The nanobody covers a surface of an RES domain-containing protein from Flavobacterium where two helices offer aromatic, polar and charged side chains, flanked by loops and the target's N-terminus.

Target sequence: MTSFKKSDLKYENQYVWKRDSGDGPYIGKIDRDRLDRNEGYEVLYFANSNLSSTSTVRDLHKFEDLIRELPSREVMKENIIKYIRDNW

Starting nanobody: QVQLQESGGGLVQPGGSLRLSCAASGFTIGYHAMYWVRQAPEKGLEWVSTILALEDGTYYKDSVKGRFTVSRDNAKNTLYLQMNSLKPEDAAQYYCATMAIYGIDVDLYRGQGTQVTVSS

Computed backbone of the complex, before any changes:
Amino acid sequence: MTSFKKSDLKYENQYVWKRDSGDGPYIGKIDRDRLDRNEGYEVLYFANSNLSSTSTVRDLHKFEDLIRELPSREVMKENIIKYIRDNW
Amino acid sequence: QVQLQESGGGLVQPGGSLRLSCAASGFTIGYHAMYWVRQAPEKGLEWVSTILALEDGTYYKDSVKGRFTVSRDNAKNTLYLQMNSLKPEDAAQYYCATMAIYGIDVDLYRGQGTQVTVSS
Repeated sequence: MTSFKKSDLKYENQYVWKRDSGDGPYIGKIDRDRLDRNEGYEVLYFANSNLSSTSTVRDLHKFEDLIRELPSREVMKENIIKYIRDNW
Repeated sequence: QVQLQESGGGLVQPGGSLRLSCAASGFTIGYHAMYWVRQAPEKGLEWVSTILALEDGTYYKDSVKGRFTVSRDNAKNTLYLQMNSLKPEDAAQYYCATMAIYGIDVDLYRGQGTQVTVSS
């Protein structure tokens, strides 16, 4: 089973990395249907949740590139994933 | 507080069936990839099945394909593993899990598990 870490991201140094307070693990923004594509933990979690266990770092970078092709008004995870799949 | 609670394990004969359930709280499972993993005595943790977020893509370890089916019910916030044609090699503690970020690493966050025993 493959999982990506912060350092695997193509645009690691361009995202904002906000830390959640507390000691618990970050499990994304639970119950939120929107993606803040500028927030690194959100993108990382989204990628790990929507790429298969056989995906490579090259696949991750393609995933990031496709998110960045979308207009800024598109924030809905379902629409972003549809775009990525349609343009894979 | 995130919790995962597995249930449905038990003792079955070879060829039998079980349905495992995993009740989730503290998050909405439809936005997360969910996993079934298992551990037999004196063995490491073994991946069994994946169901991806949002689009319900499913993946299986080769040795369980055609016998096991992962699914979820978003209304009940519950993950399932239907296990058919069980073999002695399937006996293990079964865990449901999701991904969590621990500092810079991504790893599994799993429940306490439910025991599956297959014996003649």

At the start, the binder's CDR3 reaches from target M1 across the helix bearing Y45 to the loop at P25 to I27. CDR1 also meets target I27 and Y45, while CDR2 lies against target S49 and the helix running from K77 to R85. All structures here are predicted, and each effect reflects a computed assessment of the interface, not a measurement.

Each mutant is made from the parent, meaning the best design so far, and compared with it. Residues belong to the binder unless marked as the target's.

With M99N in CDR3, predicted affinity falls sharply. Methionine rests against target Y45 and N48, and its backbone hydrogen-bonds to that tyrosine. The mutant cannot be placed reliably, but asparagine is probably too short and polar to replace this packing.

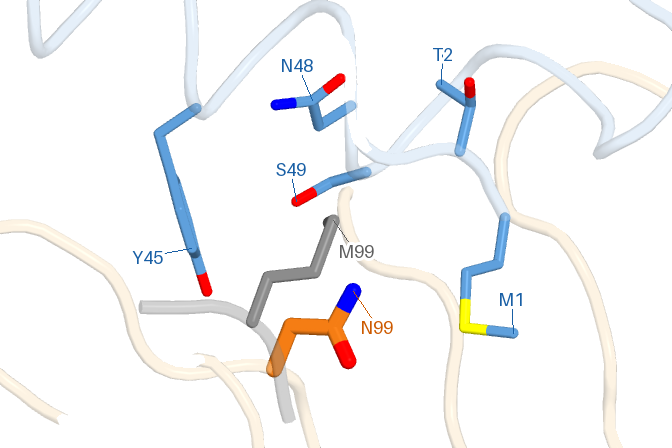
M99N near target Y45, N48 and S49, with the old side chain gray, the new one orange and target residues blue. Throughout, dashed lines are the polar contacts of just the one model drawn; the description keeps to bonds found in a majority of the models.

H32W in CDR1 has a strongly negative predicted effect. Histidine touches target I27 and Y45 and hydrogen-bonds to the latter. No dependable binding pose emerges with tryptophan, whose larger rings may neither fit nor preserve that bond.

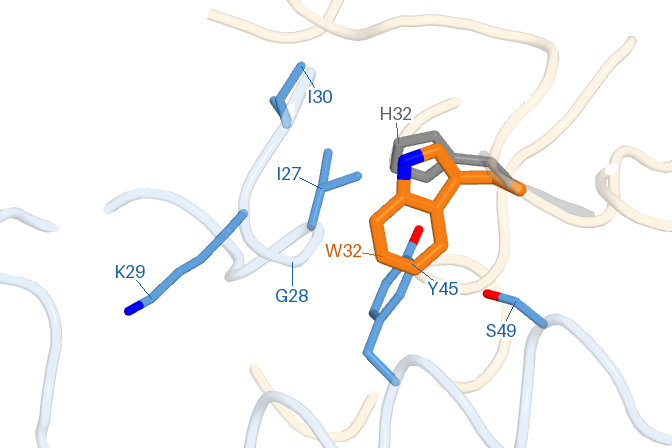
H32W overlaid on the parent's pose, near target I27, I30 and Y45.

Y35F lowers predicted affinity steeply. This CDR1 tyrosine lies against target M1, and phenylalanine removes only its hydroxyl. Yet the mutant's placement becomes uncertain, a result the parent's contacts do not explain.

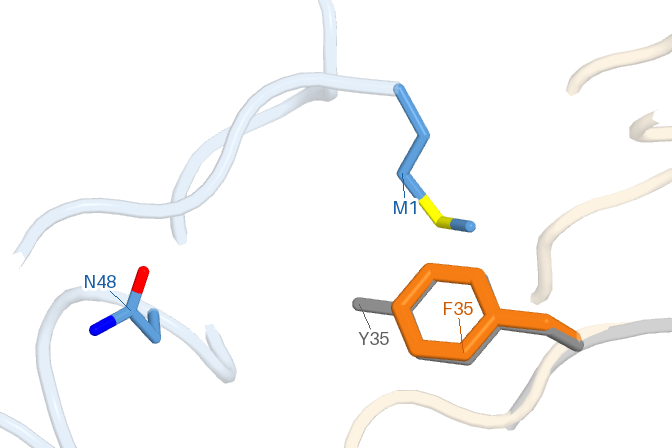
Y35F overlaid on the parent's pose, beside target M1 and N48.

For G103L in CDR3, the predicted effect is large and negative. Glycine only grazes target Y41, and the mutant has no trustworthy pose. The loop may need glycine's backbone freedom, or lack room for a side chain.

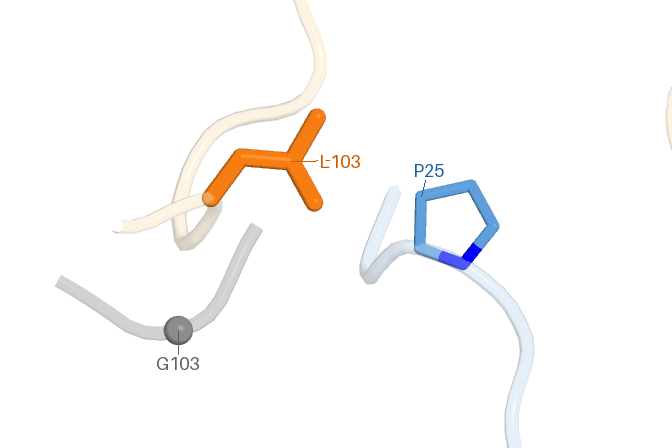
G103L superimposed on the parent's pose, with target P25.

Predicted affinity also falls far with L108V. The CDR3 leucine makes a hydrophobic contact with target M1. The shorter valine might not reach it, though the mutant complex is too uncertain to tell.

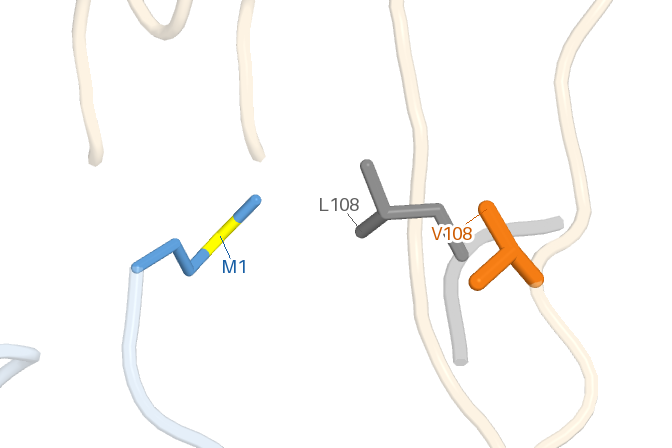
L108V superimposed on the parent's pose, with target M1.

With G30R in CDR1, predicted affinity rises. Glycine has no consistent partner, whereas arginine forms a salt bridge with target E78, and neighbouring Y31 gains contact with target R32. A long, positive side chain seems well suited to reaching this acidic residue. The mutant becomes the parent.

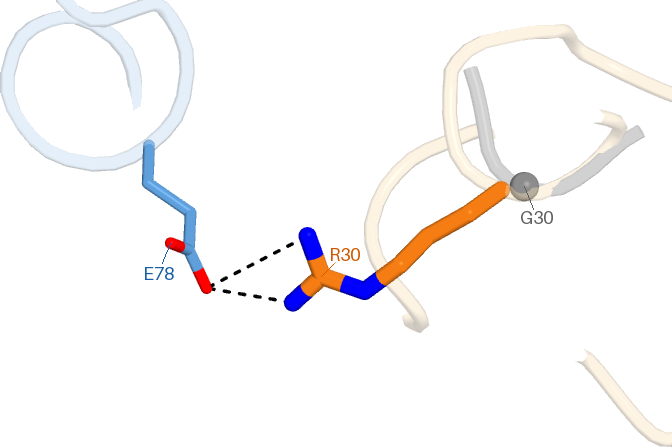
G30R with target E78.

A33V in CDR1 brings a large fall in predicted affinity. Alanine sits against target S49, where valine's extra methyl groups would plausibly crowd the helix. There is no reliable mutant pose to confirm this.

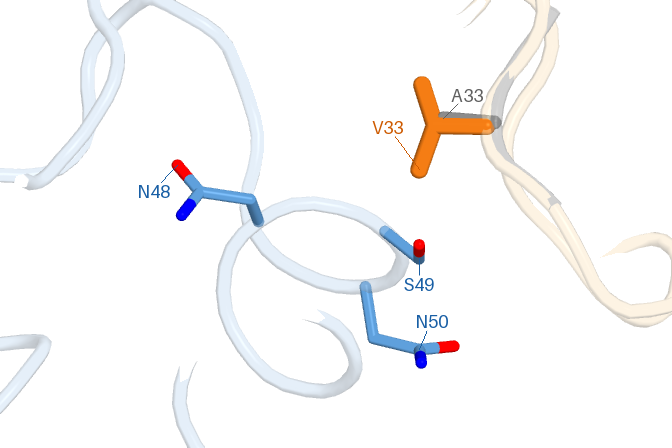
A33V overlaid on the parent's pose, beside target N48, S49 and N50.

I104D in CDR3 has a strongly positive predicted effect. Isoleucine touches target K6 and shares a backbone hydrogen bond with it. Aspartate keeps the contact without that bond, and hydrogen-bonds to target Y41 instead. A carboxylate probably suits a neighbourhood of lysine and tyrosine better than a hydrocarbon does. Elsewhere, T28 and H32 gain hydrogen bonds to target D31, while some CDR3 contacts with target I27, L44 and Y45 disappear. I104D joins G30R in the parent.

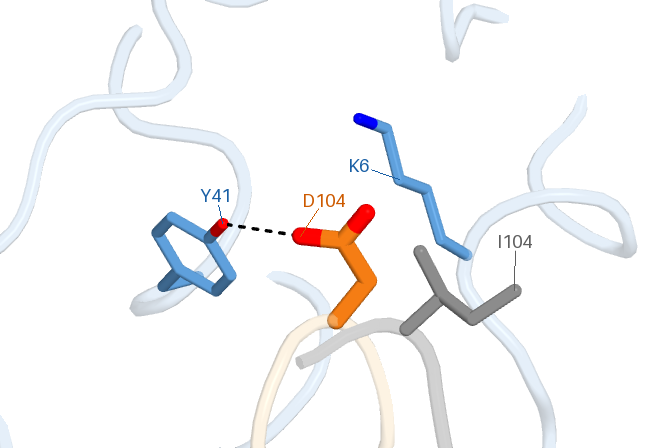
I104D with target K6 and Y41.

Y31G sends predicted affinity down sharply. The CDR1 tyrosine lies against target R32 and D33, while glycine merely brushes target S49. R30 gains a salt bridge with target D33, but this apparently cannot make up for losing the ring's broad surface and nearby bonds to target D31.

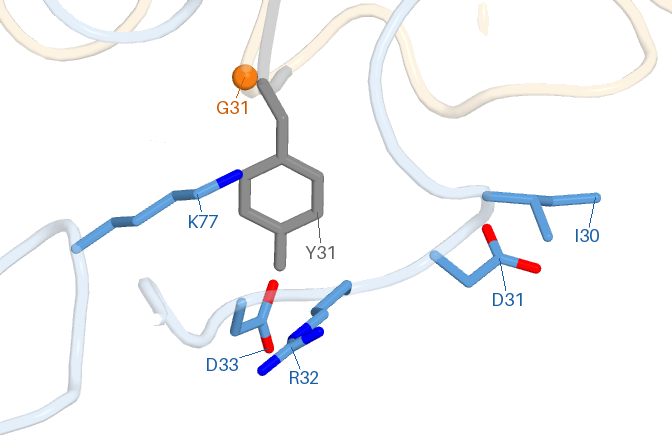
Y31G with target D31, R32 and D33.

The predicted effect of L108I is negative. Isoleucine still meets target M1, though hydrogen bonds from H32 to target D31 and from D104 to target Y41 are lost. Together with the valine result, this suggests that branching close to the backbone fits less well than leucine's shape.

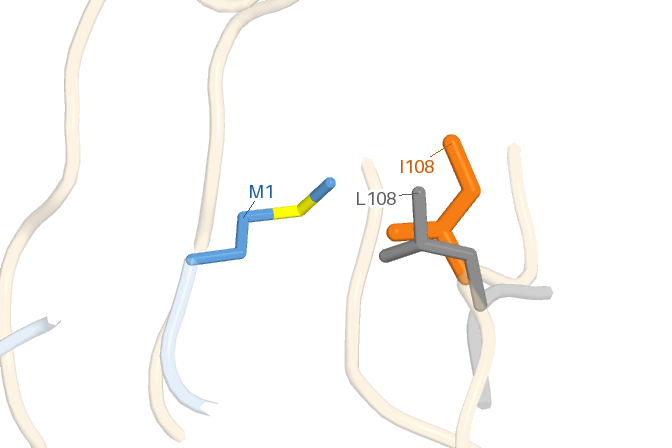
L108I with target M1.

With Y102F in CDR3, predicted affinity falls steeply. Both rings rest on target P25, so the direct contact does not explain the hydroxyl's value. T28 and H32 lose hydrogen bonds to target D31, which may indicate a wider shift in how the binder sits.

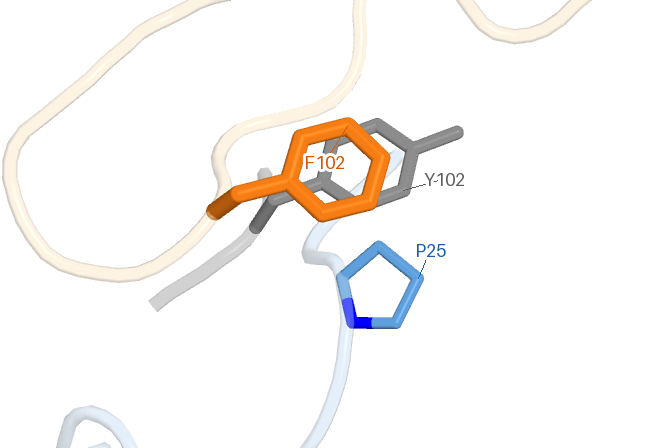
Y102F with target P25.

D105S in CDR3 lowers predicted affinity. Aspartate is at the edge of contact with target K5 and K6, and serine has no persistent partner. Charges attract without close packing, so the acid may be useful simply by lying near these lysines.

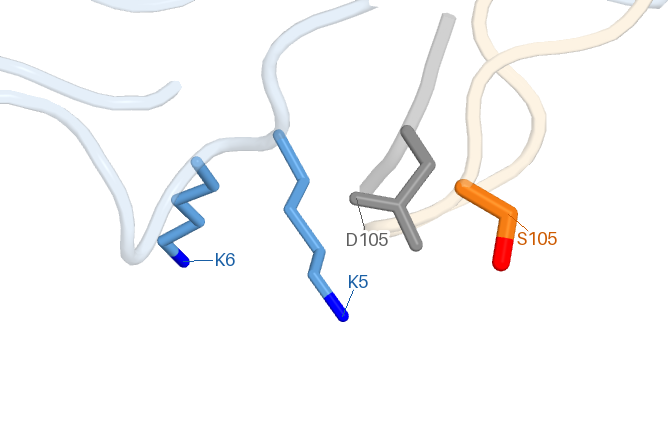
D105S with target K5 and K6.

H32I has a large negative predicted effect. Isoleucine still touches target Y45, but gives up histidine's hydrogen bonds to target Y45 and D31 and its packing against target I27 and D31. Since tryptophan also fares poorly, the site seems to favor a compact ring that can hydrogen-bond.

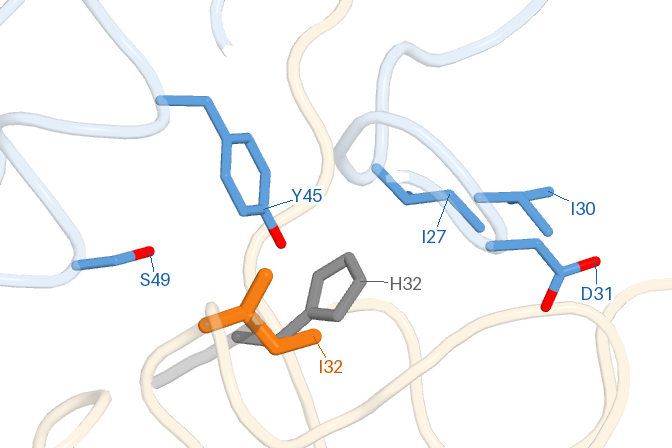
H32I with target I27, D31 and Y45.

Predicted affinity falls with F27V in CDR1. Phenylalanine only skims target D31, and valine only skims target I27. Because T28 and H32 lose their bonds to target D31, the ring's role may be to support the shape of its own loop.

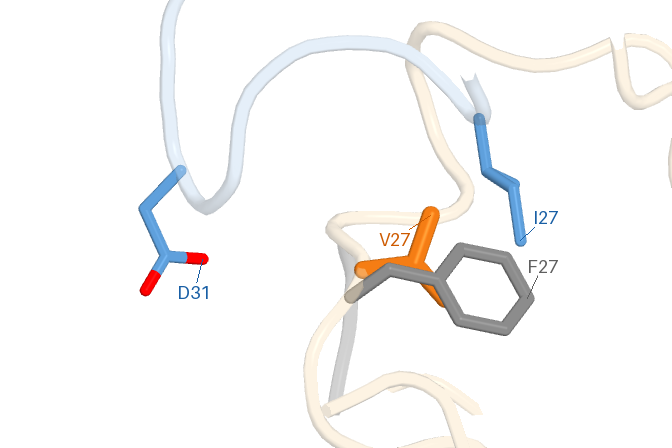
F27V with target I27 and D31.

For D56G in CDR2, the predicted effect is positive. Aspartate makes no lasting contact, and glycine scarcely reaches target R85, but the backbones of A53 and L54 now hydrogen-bond to that arginine. Glycine may let the loop turn to accept these bonds. H32 loses target D31 here too, so that loss need not bring a fall. D56G is carried forward.

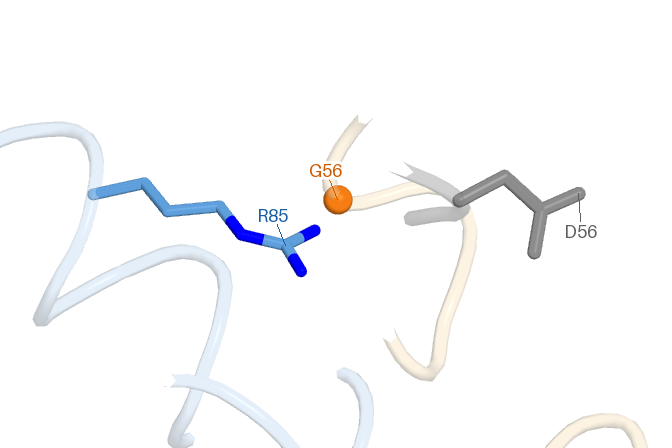
D56G with target R85.

L54V in CDR2 cuts predicted affinity sharply. Leucine spans target K77 and I81 while its backbone bonds to target R85. Valine retains only target I81, and L52 loses contact with target N50. The shorter side chain probably cannot seat the loop along this helix.

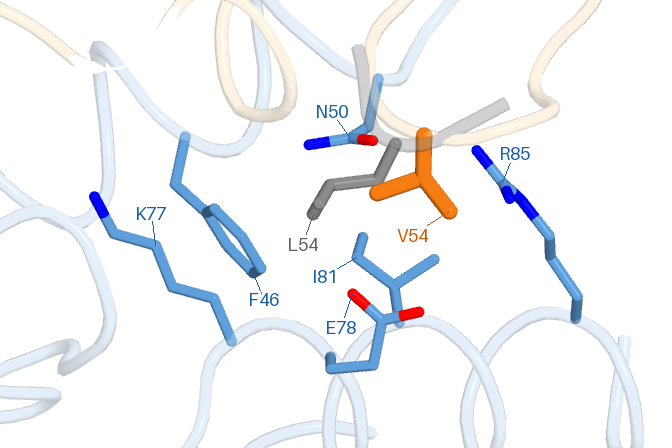
L54V with target N50, K77, I81 and R85.

The best design of the series combines G30R, D56G and I104D. Its predicted affinity is far above that of the start, and its interface is modelled with confidence.

Final nanobody: QVQLQESGGGLVQPGGSLRLSCAASGFTIRYHAMYWVRQAPEKGLEWVSTILALEGGTYYKDSVKGRFTVSRDNAKNTLYLQMNSLKPEDAAQYYCATMAIYGDDVDLYRGQGTQVTVSS

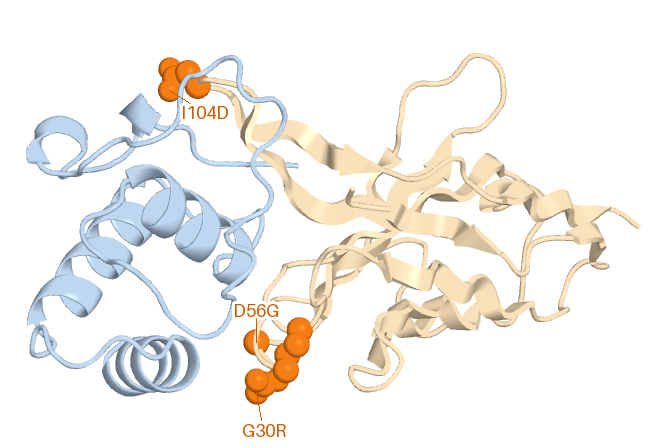
The final complex, with the target pale blue, the binder pale orange and the changes G30R, D56G and I104D as orange spheres.

The predictions favor a binder that fits closely around target Y45, N48 and S49, with a compact polar ring at H32, a small side chain at A33 and a long nonpolar one at M99. I101, which is not varied, adds packing on this helix and a backbone bond to target Y26. Around this centre, they favor tyrosines at 31, 35 and 102, leucine at 54 against target K77 and I81, and leucine at 108 against target M1.

At the edges, the predicted preference is for complementary charge: arginine at 30 facing target E78, and aspartates at 104 and 105 near the target's N-terminal lysines. Glycines at 56 and 103 and phenylalanine at 27 are also favored, probably for loop shape. The changes to avoid, by these predictions, are adding bulk at 32, 33 or 103, replacing the contacting leucines with beta-branched residues, stripping away the packing at 31 or 99, and removing the hydroxyls at 35 or 102, even though they show no bond to the target.